User: The target is a bacterial response regulator: MTSGKKNILMIDDDRDFVLSTKTFLEGRGYKVETAHNGTEGWEKIKSGKADLIVLDIMMDTDNEGFNLAYKMKEDEKTKKIPIIIVSGFSQHLKEKMDQFEFVMGRDWPAAAQMEKPVDLKDLASTIGRILG
The starting minibinder is: SLEELLEIVDRMMDEKIEEFREKMRVMDEKGIKSRKARREVIQEDFEPFMKLAKKYQKLEKELSQ

Structure prediction before any mutation:
Amino acid sequence: MTSGKKNILMIDDDRDFVLSTKTFLEGRGYKVETAHNGTEGWEKIKSGKADLIVLDIMMDTDNEGFNLAYKMKEDEKTKKIPIIIVSGFSQHLKEKMDQFEFVMGRDWPAAAQMEKPVDLKDLASTIGRILG
Amino acid sequence: SLEELLEIVDRMMDEKIEEFREKMRVMDEKGIKSRKARREVIQEDFEPFMKLAKKYQKLEKELSQ
């Protein structure tokens, strides 16, 4: 029944969000690893067994969050790992970001995109749908 | 002022958006579909845009306090 737990890797520099999300998902039967910048995230992606990535593209500690998603899709070992993108854009910033939608819609590597603040029940439902 | 800084960052974001759009438009016209070529354009323009967006978000929060 619970053998074969799915591994979720959270990559987000908001430590309170990461902790609360890890606690919630672990209560739902997932194994959750965390990373707080793109460099740490990439190291764990390459060496870990992540089944799904939750990635904050607005991380700025090492400025690699957005490029990490594309780097995964170019690597044969990681390209099939689904990615959920989260972001905390205000309405104004969302309008600016929609002007990049051409690239996001054509080459965007995400299996889903969610806006912060993230409803943890919705996140768990989305993870379940993607992992099947 | 904080409001003036917000406007400056907003204009800088607009400049990056226009640079990005033009480069992608040219690539589409030329039929360039290489992921490597598109990623280089994305890194050149999108990453600096994201830094500006985060700065804008911080200024928005400061202004609303």
All structures and binding outcomes here are computed predictions, not measurements.

In the first step, how is binding affected by the binder swap A53M?

Advisor: Positively, and by a large predicted margin. A53, on the binder's second helix, only grazes target M58 and L93. Methionine reaches target F89, L93 and M97, probably filling a hydrophobic space that alanine leaves open. Binder R38 and I42 also gain contact with target D107. This variant becomes the parent, the design that further swaps build on.

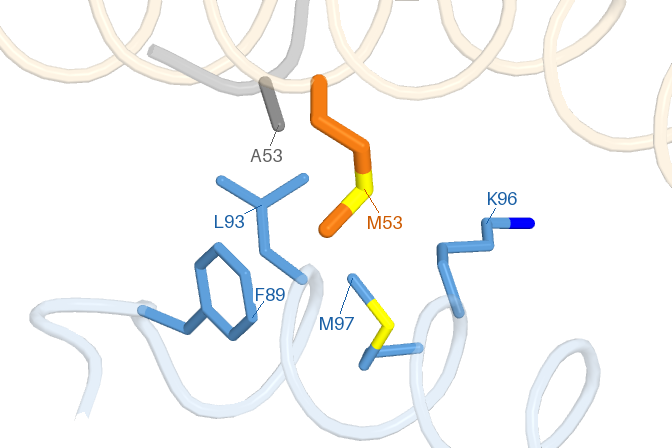
A53M beside target F89, L93 and M97, with the old side chain gray, the new one orange and target residues blue. Only one of the repeated predictions is pictured each time, with dashes for its possible hydrogen bonds; the discussion ignores those that don't recur across predictions.

User: True or false: relative to the parent, R39H, F46L and K54R would favor binding.

Advisor: True, as modelled. K54 touches target M58 and hydrogen-bonds to N63, whereas arginine bonds to the target's loop backbone at M58, M59, T61 and D62. H39 replaces a salt bridge to target E74 with a hydrogen bond, and L46 trades target M97 for Y70. Arginine's hydrogen-bond donors plausibly suit the loop, though this step cannot divide the credit. All three swaps carry forward.

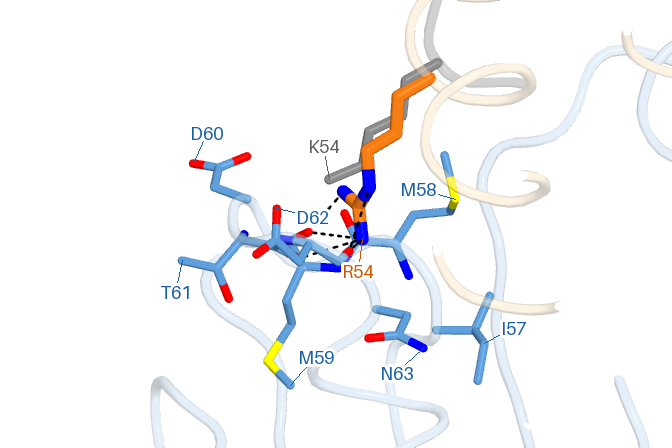
K54R beside the target segment from I57 to N63.

User: Does the K51Y, R54N, Y56M, Q57E variant retain, exceed or fall short of the parent's binding?

Advisor: It falls far short in the prediction. N54 loses the loop backbone bonds, M56 the hydrogen bond to target H92, and E57 the one to target G88's backbone. Y51 also gives up target D62. Removing these neighboring polar contacts together probably loosens this end of the second helix.

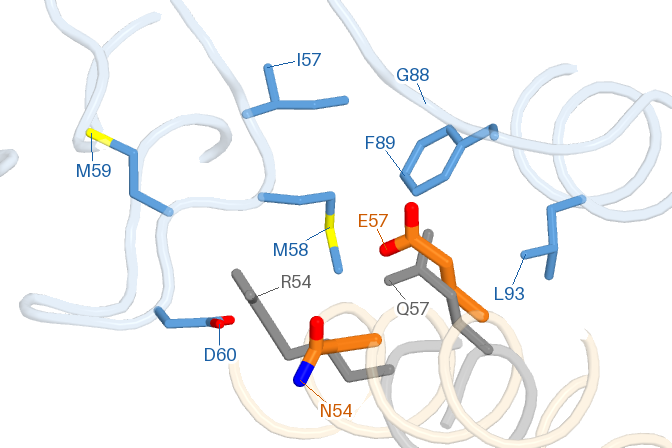
R54N and Q57E with target M58, G88, F89 and L93.

User: What would you expect Q43L to do to binding strength, if anything?

Advisor: Probably nothing. Q43 rests against target Y70, and leucine adds target F66 and N67. However, binder L46 loses its contact with Y70, so the packing may simply be redistributed. The parent stays.

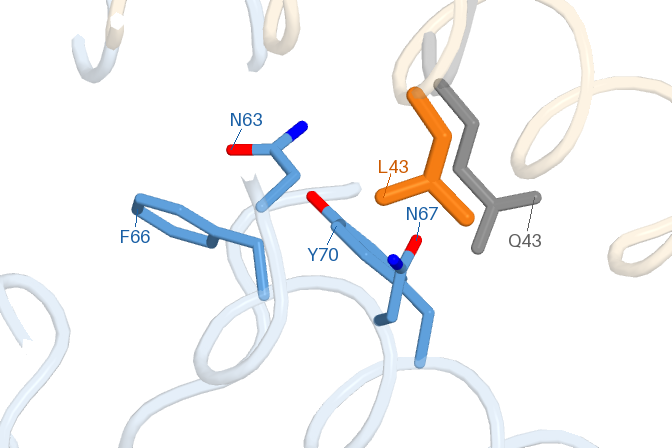
Q43L with target F66, N67 and Y70.

User: Any binding benefit from M13L, R35Q, M53S and E60A?

Advisor: None. They are a large predicted liability. S53 keeps target L93 but loses F89 and M97, L13 loses target L93, and A60 cannot hydrogen-bond to target S90. Binder position 35 has little contact either way. A small polar serine probably reopens the space methionine fills, though the other swaps may contribute.

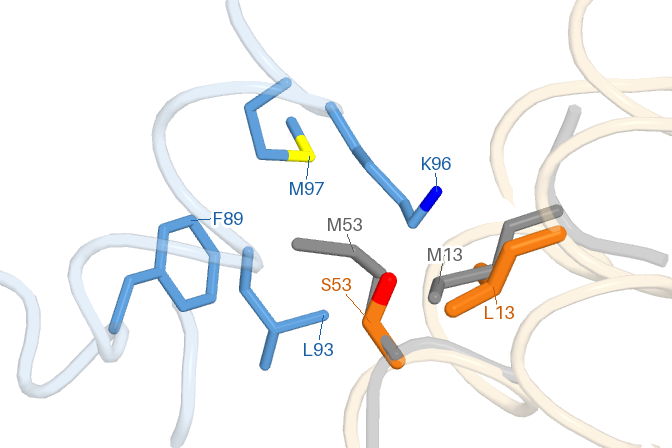
M53S and M13L with target F89, L93, K96 and M97.

User: With R21Q, E47P, F49V and K51F, would the binder lose grip on the target?

Advisor: Yes, its predicted grip would loosen greatly. F49 spans target K96, M97 and F100, while the smaller valine reaches only F100. P47 and F51 lose target N63 and D62, respectively, and Q21 still meets target V103. Lost packing is a likely cause, and proline may also strain the second helix.

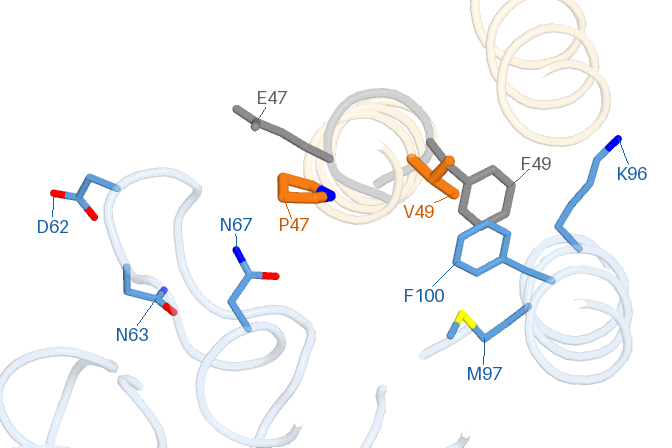
F49V and E47P with target N63, K96, M97 and F100.

User: How is binding affected by R21N?

Advisor: Negatively, in the prediction. At this site on the binder's first helix, both arginine and asparagine touch target V103, so the contacts don't explain the drop. Asparagine's weaker tendency to form helices is one possibility.

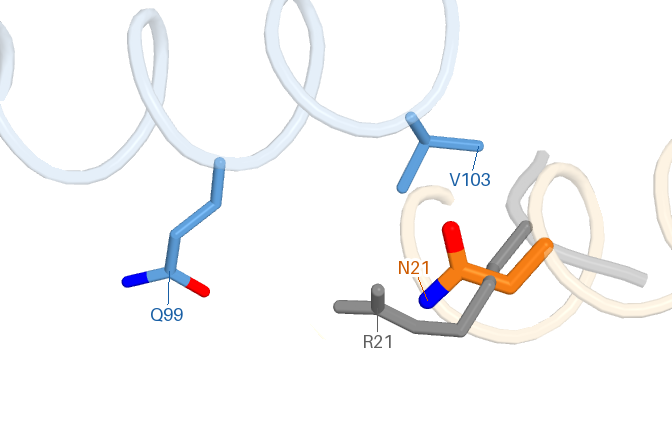
R21N with target Q99 and V103.

User: True or false: R35L, D45E, F49Y and E60L would favor binding.

Advisor: False; they are predicted to disfavor it strongly. Y49 loses target F100 and only skims K96 and M97, perhaps because its hydroxyl fits poorly on a nonpolar surface. L60 loses the hydrogen bond to target S90, while binder positions 35 and 45 lose only marginal contacts. Binder F20 also separates from target V103 and M104. No single swap can be blamed.

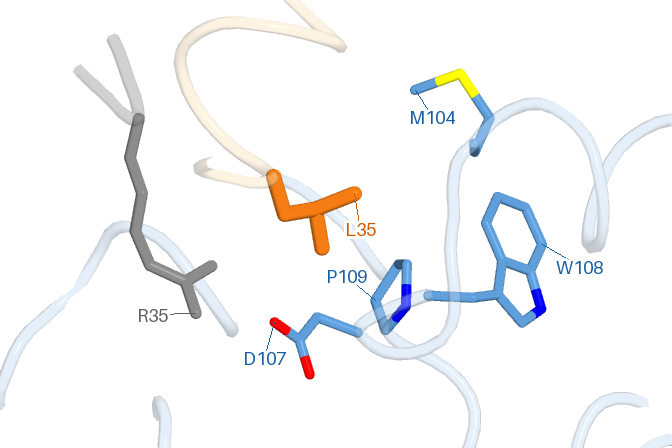
R35L with target M104, D107, W108 and P109, the old binder laid onto the new pose.

User: Does F20R retain, exceed or fall short of the parent's binding?

Advisor: It falls far short, as computed. F20, on the first helix, lies against target F100, V103 and M104. Arginine touches the same residues, but putting a charge on this hydrophobic patch is probably costly. Binder L46 also loses target F100, and a new salt bridge from binder R35 to target D107 does not compensate.

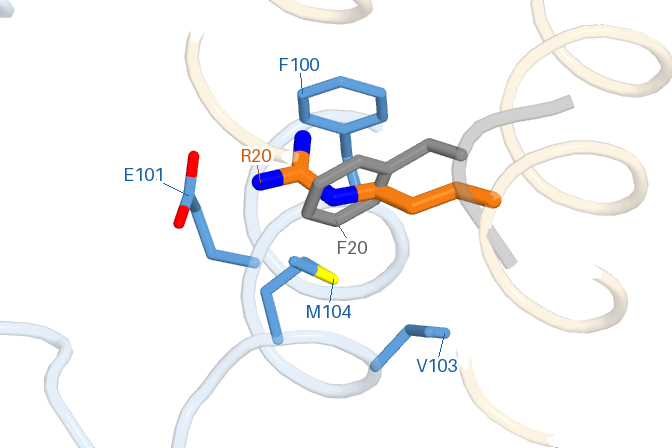
F20R with target F100, V103 and M104.

User: What would you expect from H39M, L46H and K51R?

Advisor: Probably weaker binding. M39 keeps its packing but loses the hydrogen bond to target E74, and R51 leaves target D62. H46 stays among target F66, Y70 and F100 but loses M104. Polar histidine may suit those aromatic surroundings less than leucine does, though its effect is not isolated.

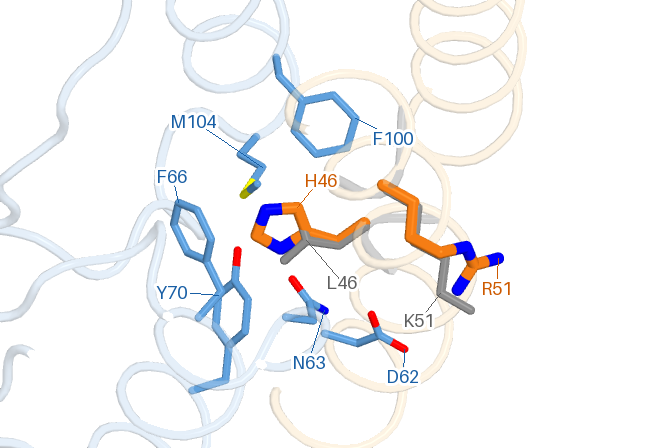
L46H and K51R with target D62, F66, Y70, F100 and M104.

User: Any binding benefit from I42N, L46M and K51Q?

Advisor: None; the predicted cost is large. I42 nestles against target Y70, M104 and D107, whereas asparagine offers only a hydrogen bond to Y70. M46 loses target Y70 and M104, and Q51 loses target D62. The salt bridge from binder R38 to target D107 also disappears. The new hydrogen bond seems a poor exchange for these combined losses.

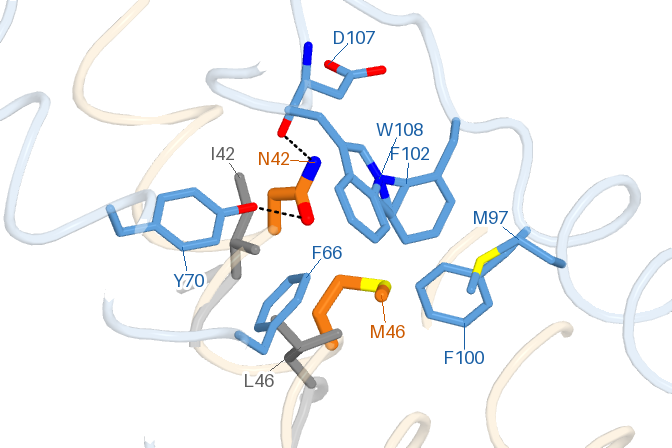
L46M and I42N with target F66, Y70, F100 and D107.

User: If the R54H variant were made, would it lose grip?

Advisor: Yes, its modelled grip would loosen. Histidine still touches target M58 but makes none of arginine's bonds to the loop backbone. Its shorter, stiffer side chain probably cannot reach the same carbonyl oxygens.

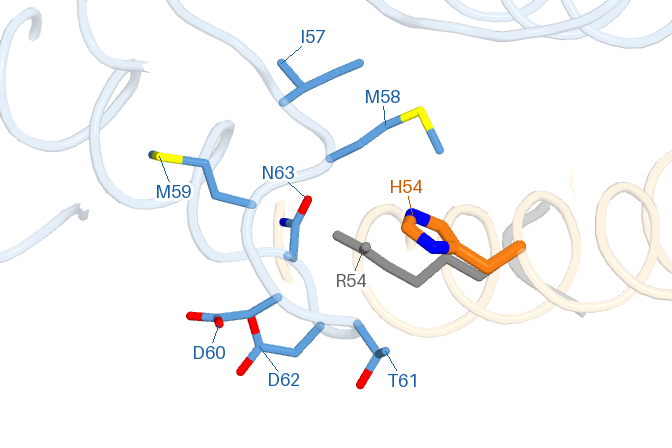
R54H with target M58, M59, T61 and D62.

User: How is binding affected by R54A?

Advisor: Negatively, as predicted. Alanine's methyl group cannot hydrogen-bond to the loop and only brushes target M58. Since a tiny side chain also does worse, missing bonds look a likelier explanation than crowding.

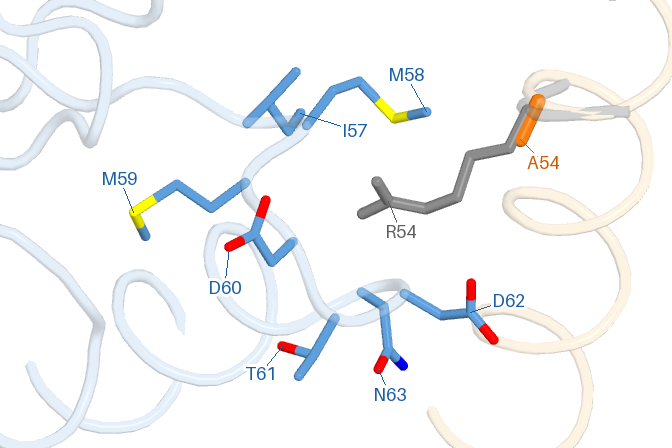
R54A beside target residues I57 to N63.

User: True or false: M13E, F20V, R54N and Y56R would favor binding.

Advisor: False; computed binding is much weaker. E13 loses target L93, V20 loses target M104, and N54 loses the loop bonds. R56 preserves tyrosine's contacts with target H92 and L93. Thinner hydrophobic packing and the released loop probably both contribute.

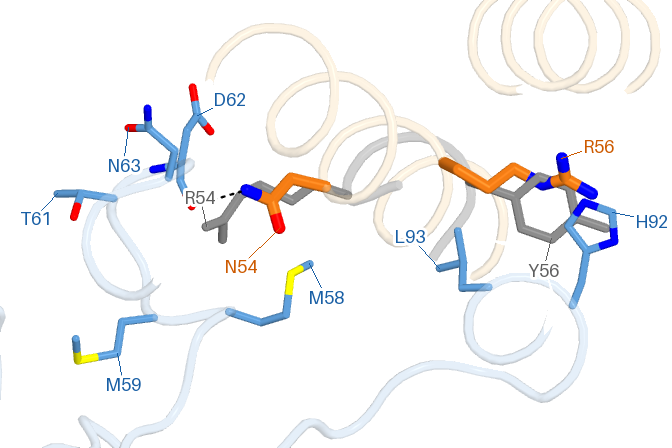
R54N and Y56R with target M58, D62, H92 and L93.

User: Does R54V retain, exceed or fall short of the parent's binding?

Advisor: It is predicted to fall short. Valine keeps contact with target M58 but loses the backbone bonds. Together with histidine and alanine, it suggests that this site rewards arginine's reach and hydrogen bonding more than packing alone.

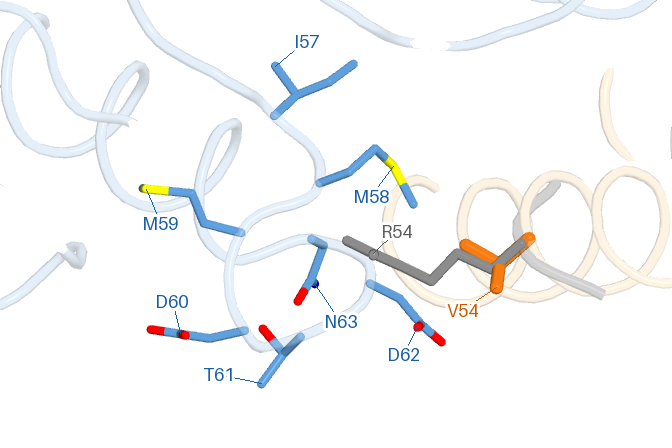
R54V with target M58, M59, T61 and D62.

User: What would you expect F20Y, R38K, F49W and M50I to do to binding?

Advisor: Probably weaken it greatly. Y20 loses target V103, W49 loses target M97, and I50 gives up target N63 and M97 while gaining M58. K38 keeps its charge but not the salt bridge to target D107. Each swap is chemically conservative, so the joint result suggests that exact shape and length matter.

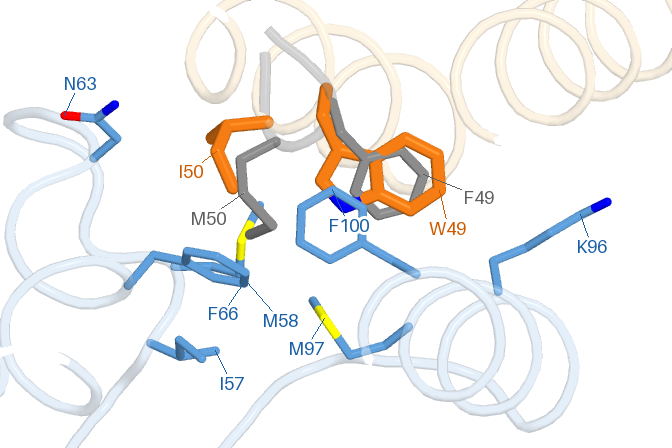
M50I and F49W with target M58, F66, M97 and F100.

User: Any binding benefit from K33T, Q43L, E47K and S64A?

Advisor: Yes, a predicted benefit. L43 extends from target Y70 to F66 and N67. E47 sits near the like-charged target D62, and lysine removes that repulsion while scarcely touching target N63. Binder positions 33, in the loop, and 64, near the chain's end, have no lasting target contact before or after. Binder R54 shifts its backbone bonds, gaining target D60 and losing M59 and T61.

Since Q43L alone is neutral, charge relief is a plausible explanation, but E47K is not isolated. E47P also removes the charge, within a set that fares much worse, possibly for other reasons. All four swaps enter the new parent.

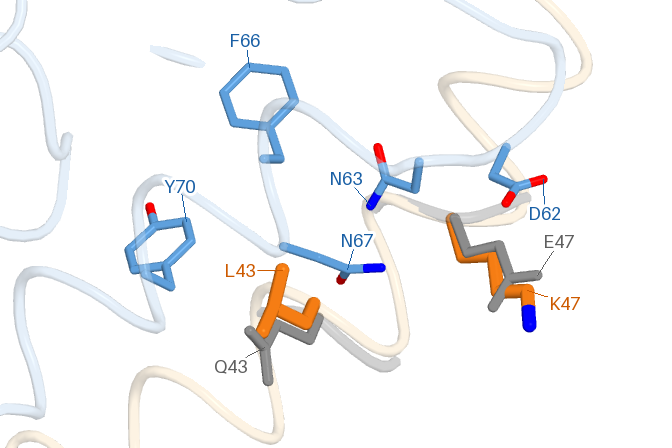
Q43L and E47K with target D62, N63, F66, N67 and Y70.

User: Would an M13I variant lose grip?

Advisor: No, its predicted grip stays about the same. M13, on the first helix, touches target L93 and K96, while isoleucine keeps only K96. New contacts elsewhere, including binder M50 against target F89, may offset the loss. The parent keeps methionine.

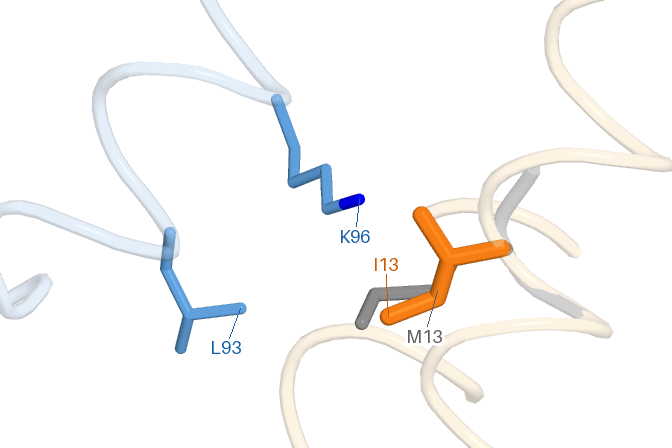
M13I with target L93 and K96.

User: How is binding affected by E3L, D10S and M13L?

Advisor: It isn't, really, in the prediction. Binder position 3 stays off the interface. S10 keeps the hydrogen bond to target H92 but loses the salt bridge to K96, and L13 loses target L93. Binder Y56 also loses its bond to target H92. These contacts appear dispensable in this setting, and the parent stays.

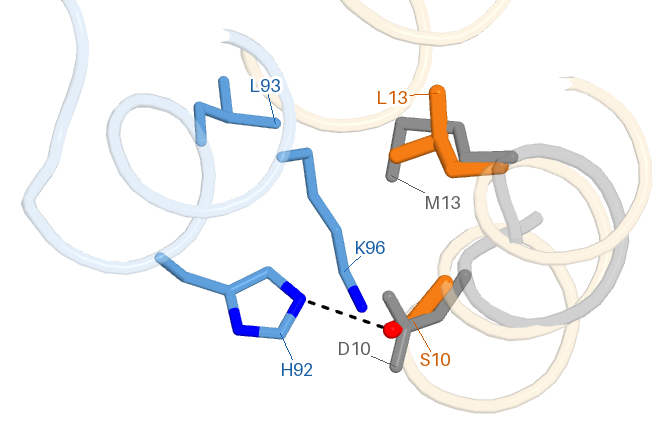
D10S and M13L with target H92, L93 and K96.

User: Which design is best overall, and what does this target want from a binder?

Advisor: The best carries K33T, R39H, Q43L, F46L, E47K, A53M, K54R and S64A. It has a confidently modelled interface and is predicted to bind far better than the start.

Its sequence is: SLEELLEIVDRMMDEKIEEFREKMRVMDEKGITSRKARHEVILEDLKPFMKLMRKYQKLEKELAQ

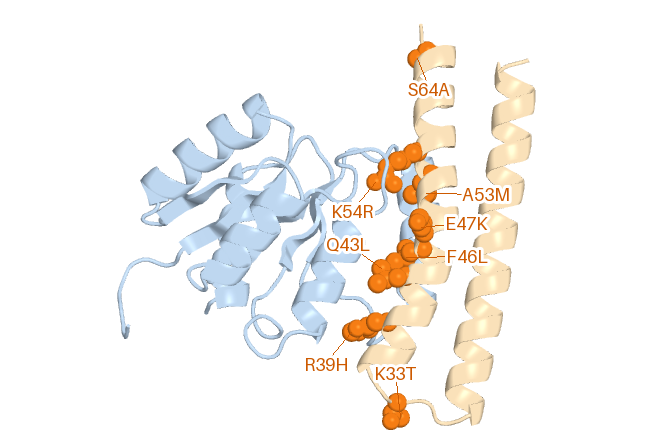
The final complex, with the target pale blue, the binder pale orange and side chains that differ from the start as orange spheres.

The predictions favor a closely fitted hydrophobic face with polar contacts at its edges. Single swaps give the clearest evidence: methionine at binder position 53 to reach target F89, L93 and M97, phenylalanine over arginine at 20 against target F100, V103 and M104, and arginine at 54 to bond to the target's loop backbone. Arginine also beats asparagine at binder position 21.

Grouped swaps suggest, less firmly, keeping binder I42, L46, F49 and M50 for nonpolar packing, R38 for target D107, and H39, Q57 and E60 for hydrogen bonds. They also lean toward lysine over glutamate at 47, near target D62. Binder position 13 tolerates isoleucine or leucine.

The predictions disfavor charged or polar side chains on the hydrophobic face, shorter replacements for binder R54, and combinations that shrink binder M53 or reshape F49.